Editing an antibody Fv against a fish CARD-containing protein

The starting design is an antibody Fv modelled against apoptosis-associated speck-like protein containing a CARD, from Clupeoidei. The target sequence may be just one domain of that protein.

Target: MAVNSLDLLFRTLDDLESEDLKRFRTYLFDSEGNMEGFEPIPKGKLEDSDATDVASKMKEAYGGEGSVKMTLTILRKMNLNNLADKLERDAAESGKREGETVTHSTHAHV

Starting design: VH: EVQLVQSGAEVKKPGSSVKVSCKASGYKLNKHKLHWVRQAPGQSLEWIGYILEALGLLDYNQKFKNRATLTVDNPTNTAYMELSSLRSEDTAFYYCVNRQKHLFYWGQGTLVTVSS VL: DIQLTQSPSTLSASVGDRVTITCRASESIDYNGGDNLTWFQQKPGKAPKLLMYAADKLQSGVPSRFSGSGSGTEFTLTISSLQPDDFATYYCQQEDFSGWSFGQGTKVEVK

Predicted structure:
Amino acid sequence: MAVNSLDLLFRTLDDLESEDLKRFRTYLFDSEGNMEGFEPIPKGKLEDSDATDVASKMKEAYGGEGSVKMTLTILRKMNLNNLADKLERDAAESGKREGETVTHSTHAHV
Amino acid sequence: EVQLVQSGAEVKKPGSSVKVSCKASGYKLNKHKLHWVRQAPGQSLEWIGYILEALGLLDYNQKFKNRATLTVDNPTNTAYMELSSLRSEDTAFYYCVNRQKHLFYWGQGTLVTVSS
Amino acid sequence: DIQLTQSPSTLSASVGDRVTITCRASESIDYNGGDNLTWFQQKPGKAPKLLMYAADKLQSGVPSRFSGSGSGTEFTLTISSLQPDDFATYYCQQEDFSGWSFGQGTKVEVK
């Protein structure tokens, strides 16, 4: 991805209401949001984390591209499809503006 | 209550630098995007850039060609904007702006005058 | 980068008049995110004040005579019955990946 993944993560997580952010953190701790190759973040590290803290810890744990993929997966599991669609558009748009053509599953609709 | 209080007006010569401070109260400055915007007298608003210190995020309007430097001092909850190689067209009010979701919190503005 | 163009640049009006200000974007900014188009009011010597967000949502404490509308590339701010406090300069603003853009402003002045 051409744009800073932390900016994409923060914008997406900052849009979550507090109850949704709490549920999002649960998916990061609990393997139910499991993607192959992504280990859960320990619950103790996520307790009471705000959007800024969660974004930082995801970048550290999963890297830039992995964090975006994990966020999309969790948002879809939470049925927050409007936010997931927005993140896909934002990721694709930033690739275009930096002269990079991005062809990946995160560009899918619905 | 969120408040942003900026340093006082400055008069500078062309070619010098200016450093404007923005002290925040009512929130932790480093966990939110802090934008800088300027406005030449009688002119429109112009975005300079932003910093989100906790995430190490920095972005600048390309127009400033790395003349602007944005920093945050966490212990004092104070942000700084430094503009180097000043020209007469840099004469403007400089604002720090905290954006939290749809809300915008503006500093009172700092007039920087660049004259020979 | 998305450019915002306001019209008119200056508008002379009297108390009680209906005032309409237009903001046109060089690219579509009407996303379902809600924060793509903002309206500010600015009086001399003061920082801008938030009036409208997400194109059509009224900020808390702003009189209901202010309304916003539009989608895609064209947006309007309307003052249904101009009051003495409304003589000011109005700016539209948007945020995208290139940062913030502002319209050049519309000054509403006493006829």

Every structure here is predicted, and every effect reflects a computed assessment of the interface, not a measurement. Binder residues carry H: for the heavy chain or L: for the light chain, and target residues have no prefix. Numbering runs sequentially along each chain.

At the start, H:Leu52, H:Leu55 and H:Leu57 of CDR-H2 cover a patch around the target's Leu6 and Phe10. In CDR-H1, H:Lys31 forms salt bridges with Asp50 and Asp53, while H:Lys33 pairs with Asp7 close to Arg11. H:Lys101 hydrogen-bonds to the backbone of Asp14. On the light chain, L:Phe97 rests against Leu8, Arg11, Asp90 and Glu93, and L:Glu27 pairs with Arg97 near Glu93.

What happens in mutant 1, with arginine in place of H:His102 and leucine in place of L:Gly99?

Result: It is predicted to bind better than the start and becomes the incumbent, the design that further edits build on. Neither CDR3 position holds a steady target contact before or after, but neighbouring L:Ser98 gains a hydrogen bond to Asp7. The benefit may be indirect, perhaps through loop shape, and cannot be assigned to either edit alone.

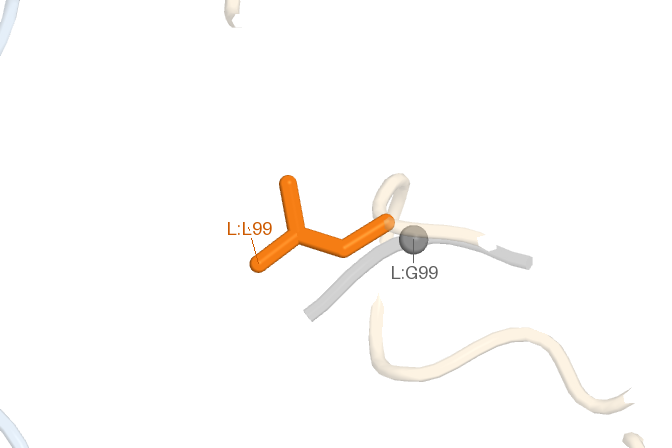
Leucine in place of L:Gly99, with no target residue near enough to draw; close-ups show old side chains in gray, new ones in orange and target residues in blue. Throughout, dashed lines are the polar contacts of just the one model drawn; the text goes by what most predictions agree on, which may be fewer bonds.

How does mutant 2 fare, with phenylalanine in place of L:Tyr31 and isoleucine in place of L:Phe97?

Result: It is predicted to bind worse than the incumbent and is dropped. In CDR-L1, tyrosine lies against Glu93 and hydrogen-bonds to Arg97, whereas phenylalanine keeps no lasting contact. In CDR-L3, isoleucine only grazes Asp7 and Arg11, giving up the ring's packing against Leu8, Asp90, Glu93 and Arg97. The binder also shifts, and either loss could be responsible.

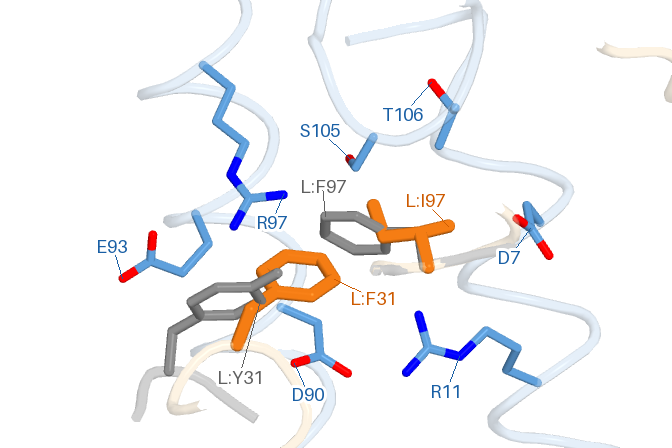
Isoleucine in place of L:Phe97 and phenylalanine in place of L:Tyr31, with Asp7, Arg11, Asp90, Glu93 and Arg97.

What does tyrosine in place of H:Lys33 do in mutant 3?

Result: The mutant is predicted to bind more tightly and becomes the incumbent. Tyrosine trades the salt bridge to Asp7 for a hydrogen bond and packing against that residue, and keeps contact with Phe10. It also removes a positive charge beside Arg11, so relief of repulsion is a plausible explanation. Elsewhere, L:Phe97 gains a backbone hydrogen bond to Arg11.

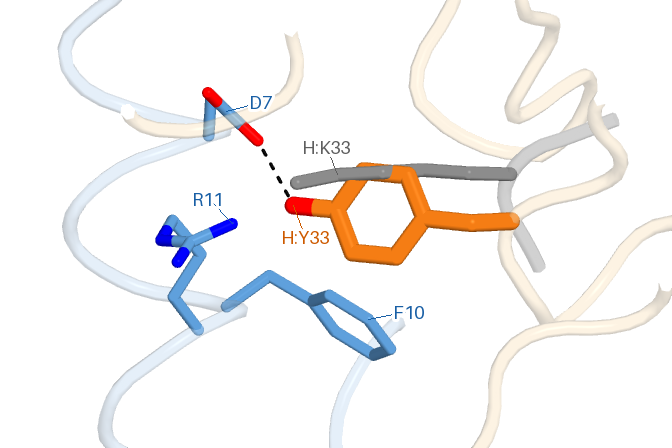
Tyrosine in place of H:Lys33, with Asp7, Phe10 and Arg11.

Mutant 4 reverses a charge in CDR-L3, with lysine in place of L:Asp96. What follows?

Result: Predicted binding is about the same, and the incumbent stays. Aspartate pairs with Arg97, while lysine pairs with Glu93 and L:Glu27 picks up Arg97. The target helix offers both charges here, so one salt bridge probably stands in for another.

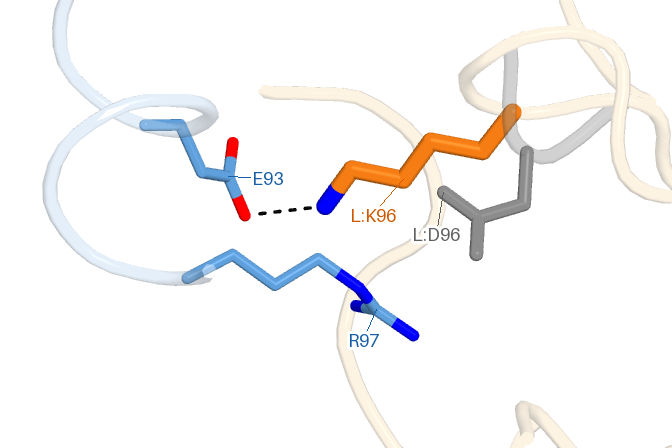
Lysine in place of L:Asp96, with Glu93 and Arg97.

What comes of glycine in place of L:Asn32 and asparagine in place of L:Phe97 in mutant 5?

Result: It is expected to be a much weaker binder and is discarded. Glycine loses only faint contacts with Lys86, Arg89 and Asp90. L:Asn97 still touches Val3 and hydrogen-bonds to Arg11, but the packing against Asp90, Glu93 and Arg97 disappears and the binder moves. Losing the ring seems the likelier cause, though the edits are not separated.

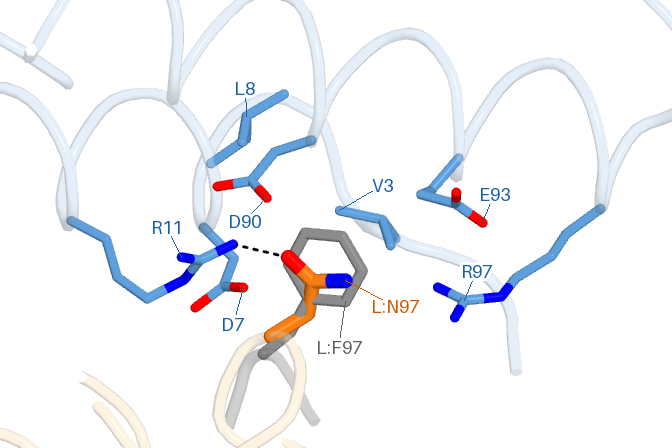
Asparagine in place of L:Phe97, with Val3, Arg11, Asp90, Glu93 and Arg97.

How does mutant 6 compare, with arginine in place of L:Tyr31 and tryptophan in place of L:Phe97?

Result: It underperforms the incumbent in silico and is not kept. Arginine gains a salt bridge to Asp90 but sits near the similarly charged Arg97. Tryptophan lies against Leu8, Arg11 and Asp90, without phenylalanine's contacts to Val3, Glu93 and Arg97. Repulsion, a poorer fit for the larger ring, or both may outweigh the new bridge.

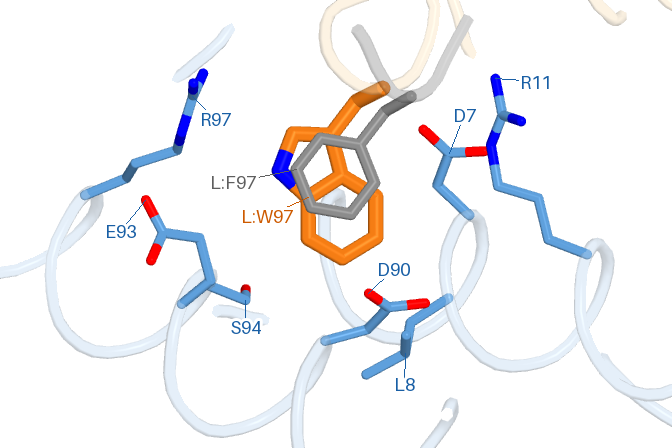
Tryptophan in place of L:Phe97, with Leu8, Arg11, Asp90, Glu93 and Arg97.

What about mutant 7, with serine in place of H:Leu57 and tryptophan in place of L:Tyr31?

Result: It is predicted to bind about as well as the incumbent, which remains. Serine replaces leucine's packing against Asn4, Leu6 and Asp7 with a hydrogen bond to Asp7. Tryptophan loses a backbone hydrogen bond to Arg89 but touches Asp90 as well as Glu93. Both exchanges may be neutral, or they may cancel.

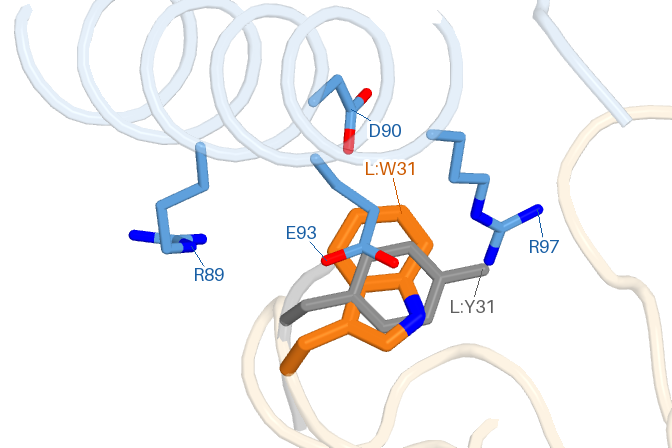
Tryptophan in place of L:Tyr31, with Arg89, Asp90, Glu93 and Arg97.

Mutant 8 has arginine in place of L:Phe97. How does it do?

Result: It is predicted to bind far more weakly and is set aside. Arginine lies along Val3, Leu8 and Arg11, loses the packing against Asp90, Glu93 and Arg97, and forms no salt bridge with the nearby acids. Some CDR-H1 contacts slip too. This lone edit shows that the position matters, and suggests that it needs a flat nonpolar surface despite its charged surroundings.

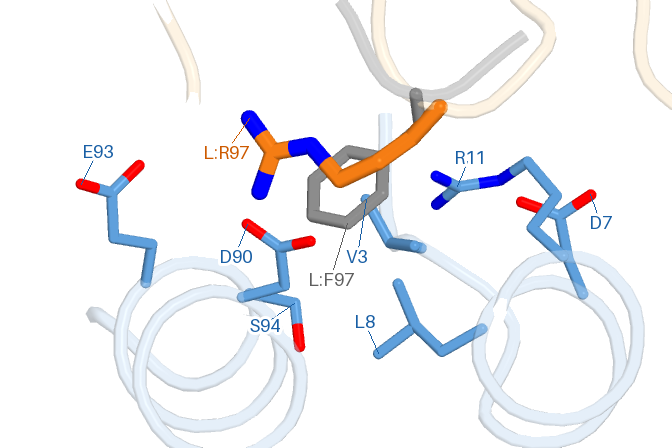
Arginine in place of L:Phe97, with Val3, Leu8, Arg11, Asp90 and Glu93.

What is the effect of glycine in place of H:Ala54 in mutant 9?

Result: Computed binding hardly changes, so alanine stays. Its methyl group rests on Thr52, which glycine only brushes, while H:Leu55 gains contact with Ala55. The small CDR-H2 contact appears dispensable or easily offset.

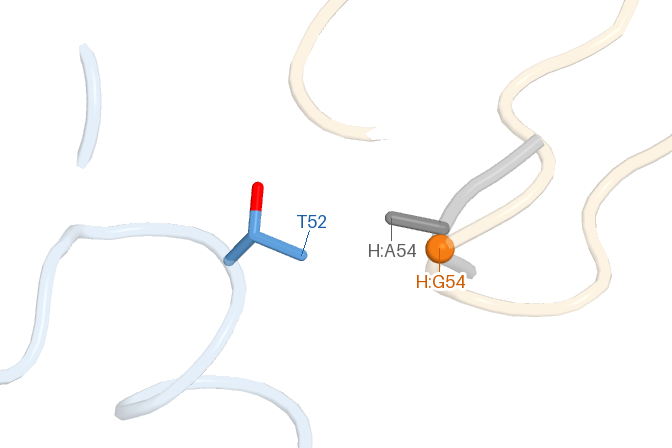
Glycine in place of H:Ala54, with Thr52.

How does tyrosine in place of H:Lys31 play out in mutant 10?

Result: The mutant is expected to be a weaker binder, and lysine is retained. Tyrosine still lies against Asp50 and Thr52 and hydrogen-bonds to Asp53, but the salt bridges to Asp50 and Asp53 are gone. This acidic patch seems to prefer a positive charge to a neutral hydrogen-bond donor.

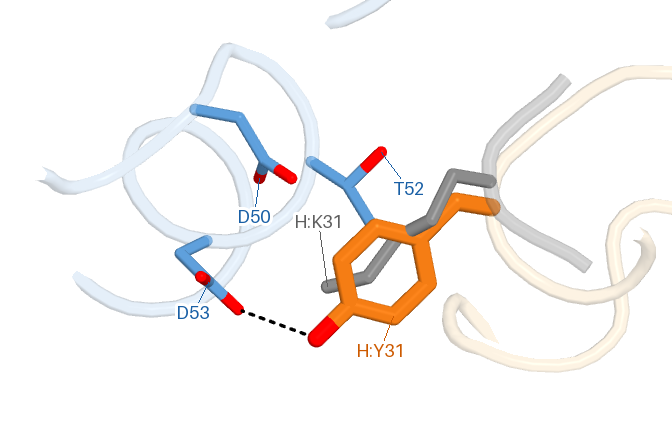
Tyrosine in place of H:Lys31, with Asp50, Thr52 and Asp53.

What happens in mutant 11, with tyrosine in place of H:Leu52 and glutamate in place of L:Ser98?

Result: It is predicted to bind worse, and neither edit is kept. Tyrosine maintains contact with Phe10 and adds packing and a hydrogen bond at Thr52, while H:Lys31 loses its own bond there. Glutamate forms a salt bridge with Arg11 but puts a negative charge beside Asp7, serine's former partner. Repulsion at Asp7 or competition for Thr52 could explain the decline.

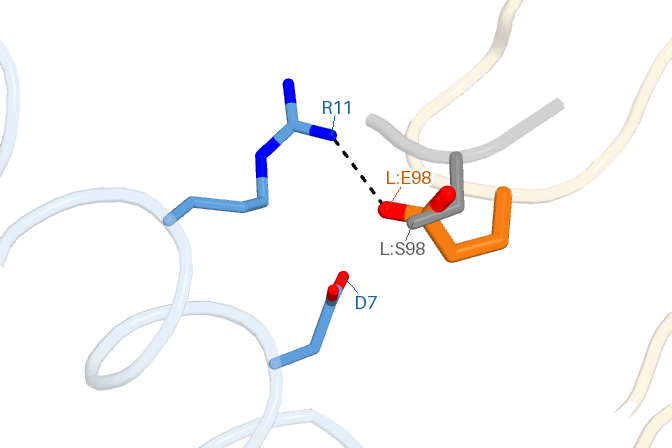
Glutamate in place of L:Ser98, with Asp7 and Arg11.

Mutant 12 shortens a CDR-H2 side chain, with aspartate in place of H:Glu53. What follows?

Result: It is about level with the incumbent in silico and is not adopted. Neither acid engages the target consistently. H:Lys101 loses its hydrogen bond to the Asp14 backbone, at no evident cost.

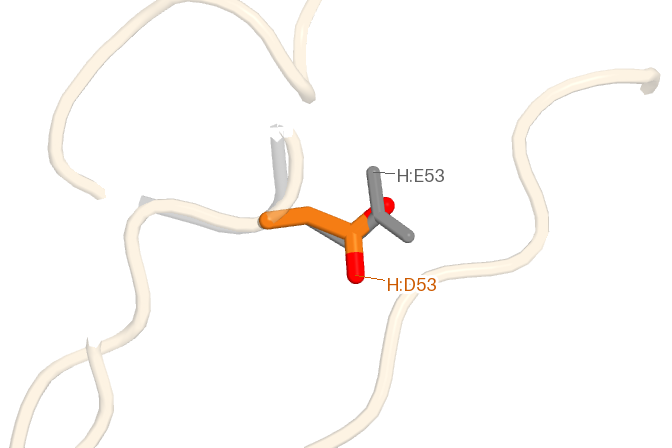
Aspartate in place of H:Glu53, with no target residue near enough to draw.

What does serine in place of L:Tyr31 do in mutant 13?

Result: Predicted binding is essentially unchanged, and tyrosine stays. Serine gives up both the packing against Glu93 and the backbone hydrogen bond to Arg89, which suggests that these contacts contribute little.

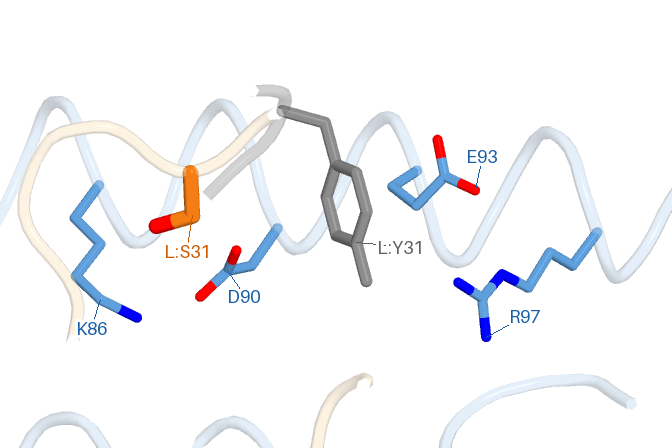
Serine in place of L:Tyr31, with Lys86, Asp90, Glu93 and Arg97.

How does mutant 14 fare, with glycine in place of H:Leu55 and phenylalanine in place of L:Leu99?

Result: It is predicted to bind more weakly and is dropped. H:Leu55 covers Leu6, Phe10 and Thr52, whereas glycine only skims Leu6 and Phe10. At L:99, either side chain touches Met1. Lost hydrophobic packing in CDR-H2 is a reasonable explanation, although the light-chain edit may contribute.

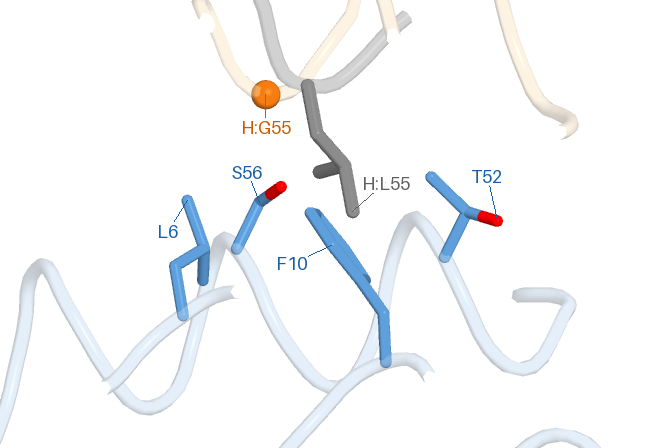
Glycine in place of H:Leu55, with Leu6, Phe10, Thr52 and Ser56.

What comes of valine in place of H:Leu29 and asparagine in place of L:Phe97 in mutant 15?

Result: It underperforms by a wide margin in silico and is discarded. H:29, in CDR-H1, has no regular target contact with either side chain. Asparagine hydrogen-bonds to Arg11 but keeps none of the ring's packing, and the binder settles differently. The resemblance to mutant 5 points toward L:97.

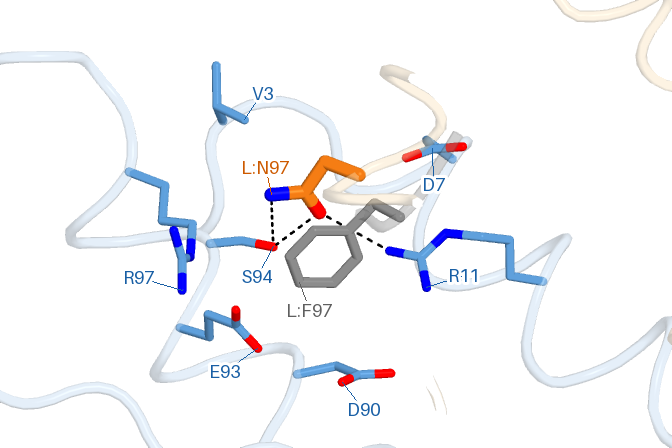
Asparagine in place of L:Phe97, with Val3, Arg11, Asp90, Glu93 and Arg97.

Mutant 16 restores histidine in place of H:Arg102 and has asparagine in place of L:Phe97. How does it compare?

Result: It is predicted to bind far worse, leaving the incumbent in place. Neither residue at H:102 holds on to the target. Asparagine reaches Val3 and Arg11 but again loses Asp90, Glu93 and Arg97. A large drop now accompanies this edit with three different partners, making it the probable common cause.

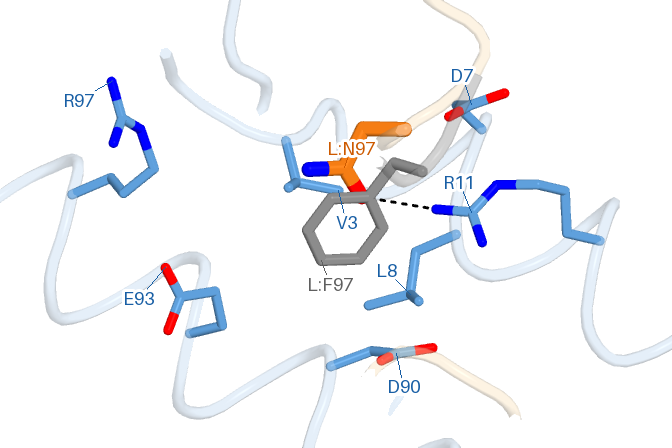
Asparagine in place of L:Phe97, with Val3, Leu8, Arg11, Asp90, Glu93 and Arg97.

What is the effect of leucine in place of L:Tyr31 in mutant 17?

Result: It is expected to bind about equally well and is not carried forward. Like serine, leucine lets go of Arg89 and Glu93 without finding another partner, again suggesting a tolerant position.

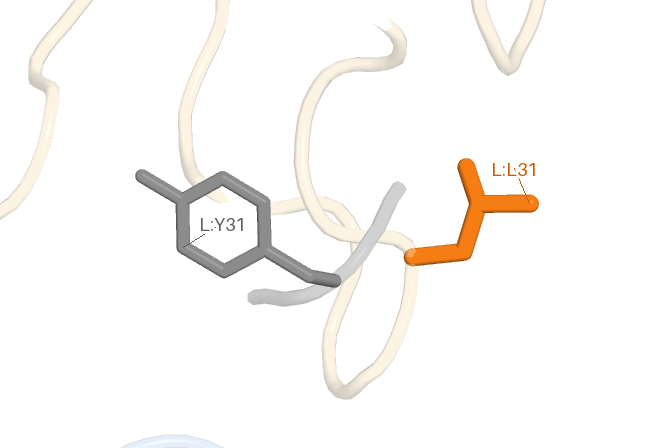
Leucine in place of L:Tyr31, with the old binder laid onto the new pose and no target residue near enough to draw.

The best design overall is mutant 3, with tyrosine in place of H:Lys33, arginine in place of H:His102 and leucine in place of L:Gly99. It is predicted to bind far better than the start, and its interface is modelled with moderate confidence.

Final design: VH: EVQLVQSGAEVKKPGSSVKVSCKASGYKLNKHYLHWVRQAPGQSLEWIGYILEALGLLDYNQKFKNRATLTVDNPTNTAYMELSSLRSEDTAFYYCVNRQKRLFYWGQGTLVTVSS VL: DIQLTQSPSTLSASVGDRVTITCRASESIDYNGGDNLTWFQQKPGKAPKLLMYAADKLQSGVPSRFSGSGSGTEFTLTISSLQPDDFATYYCQQEDFSLWSFGQGTKVEVK

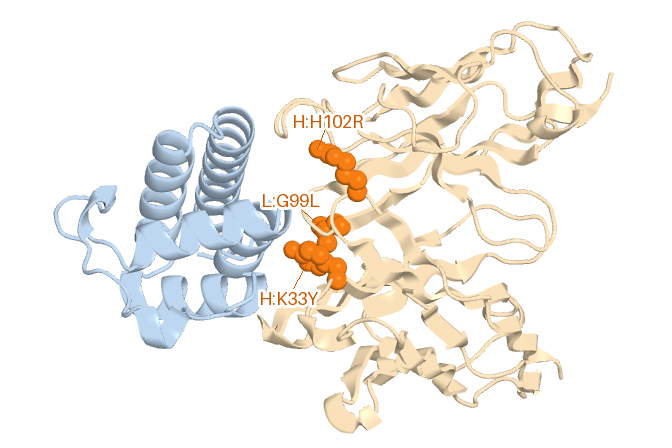
The whole final complex, with the target in pale blue, the binder in pale orange and side chains that differ from the start as orange spheres.

What does this target want from a binder?

The predictions most clearly favor phenylalanine at L:97, spanning from Val3 and Arg11 to the helix bearing Asp90, Glu93 and Arg97. In CDR-H1 they favor a positive lysine at H:31, facing Asp50 and Asp53, but a neutral tyrosine at H:33. Because Asp7 and Arg11 lie side by side, a charge that attracts one risks repelling the other, so uncharged hydrogen-bonding residues such as H:Tyr33 and L:Ser98 appear to suit that spot. Paired edits give less certain support to a hydrophobic H:Leu55 over Leu6 and Phe10, and to keeping H:Arg102 and L:Leu99 together.

The predictions argue most strongly against arginine or asparagine at L:97, and also against removing the charge at H:31. Isoleucine or tryptophan at L:97, glycine at H:55, and glutamate at L:98 with tyrosine at H:52 look unfavorable too, though each appears only in a double mutant. There is more freedom at L:31, L:96, H:53 and H:54, where the single edits tried leave predicted binding about the same.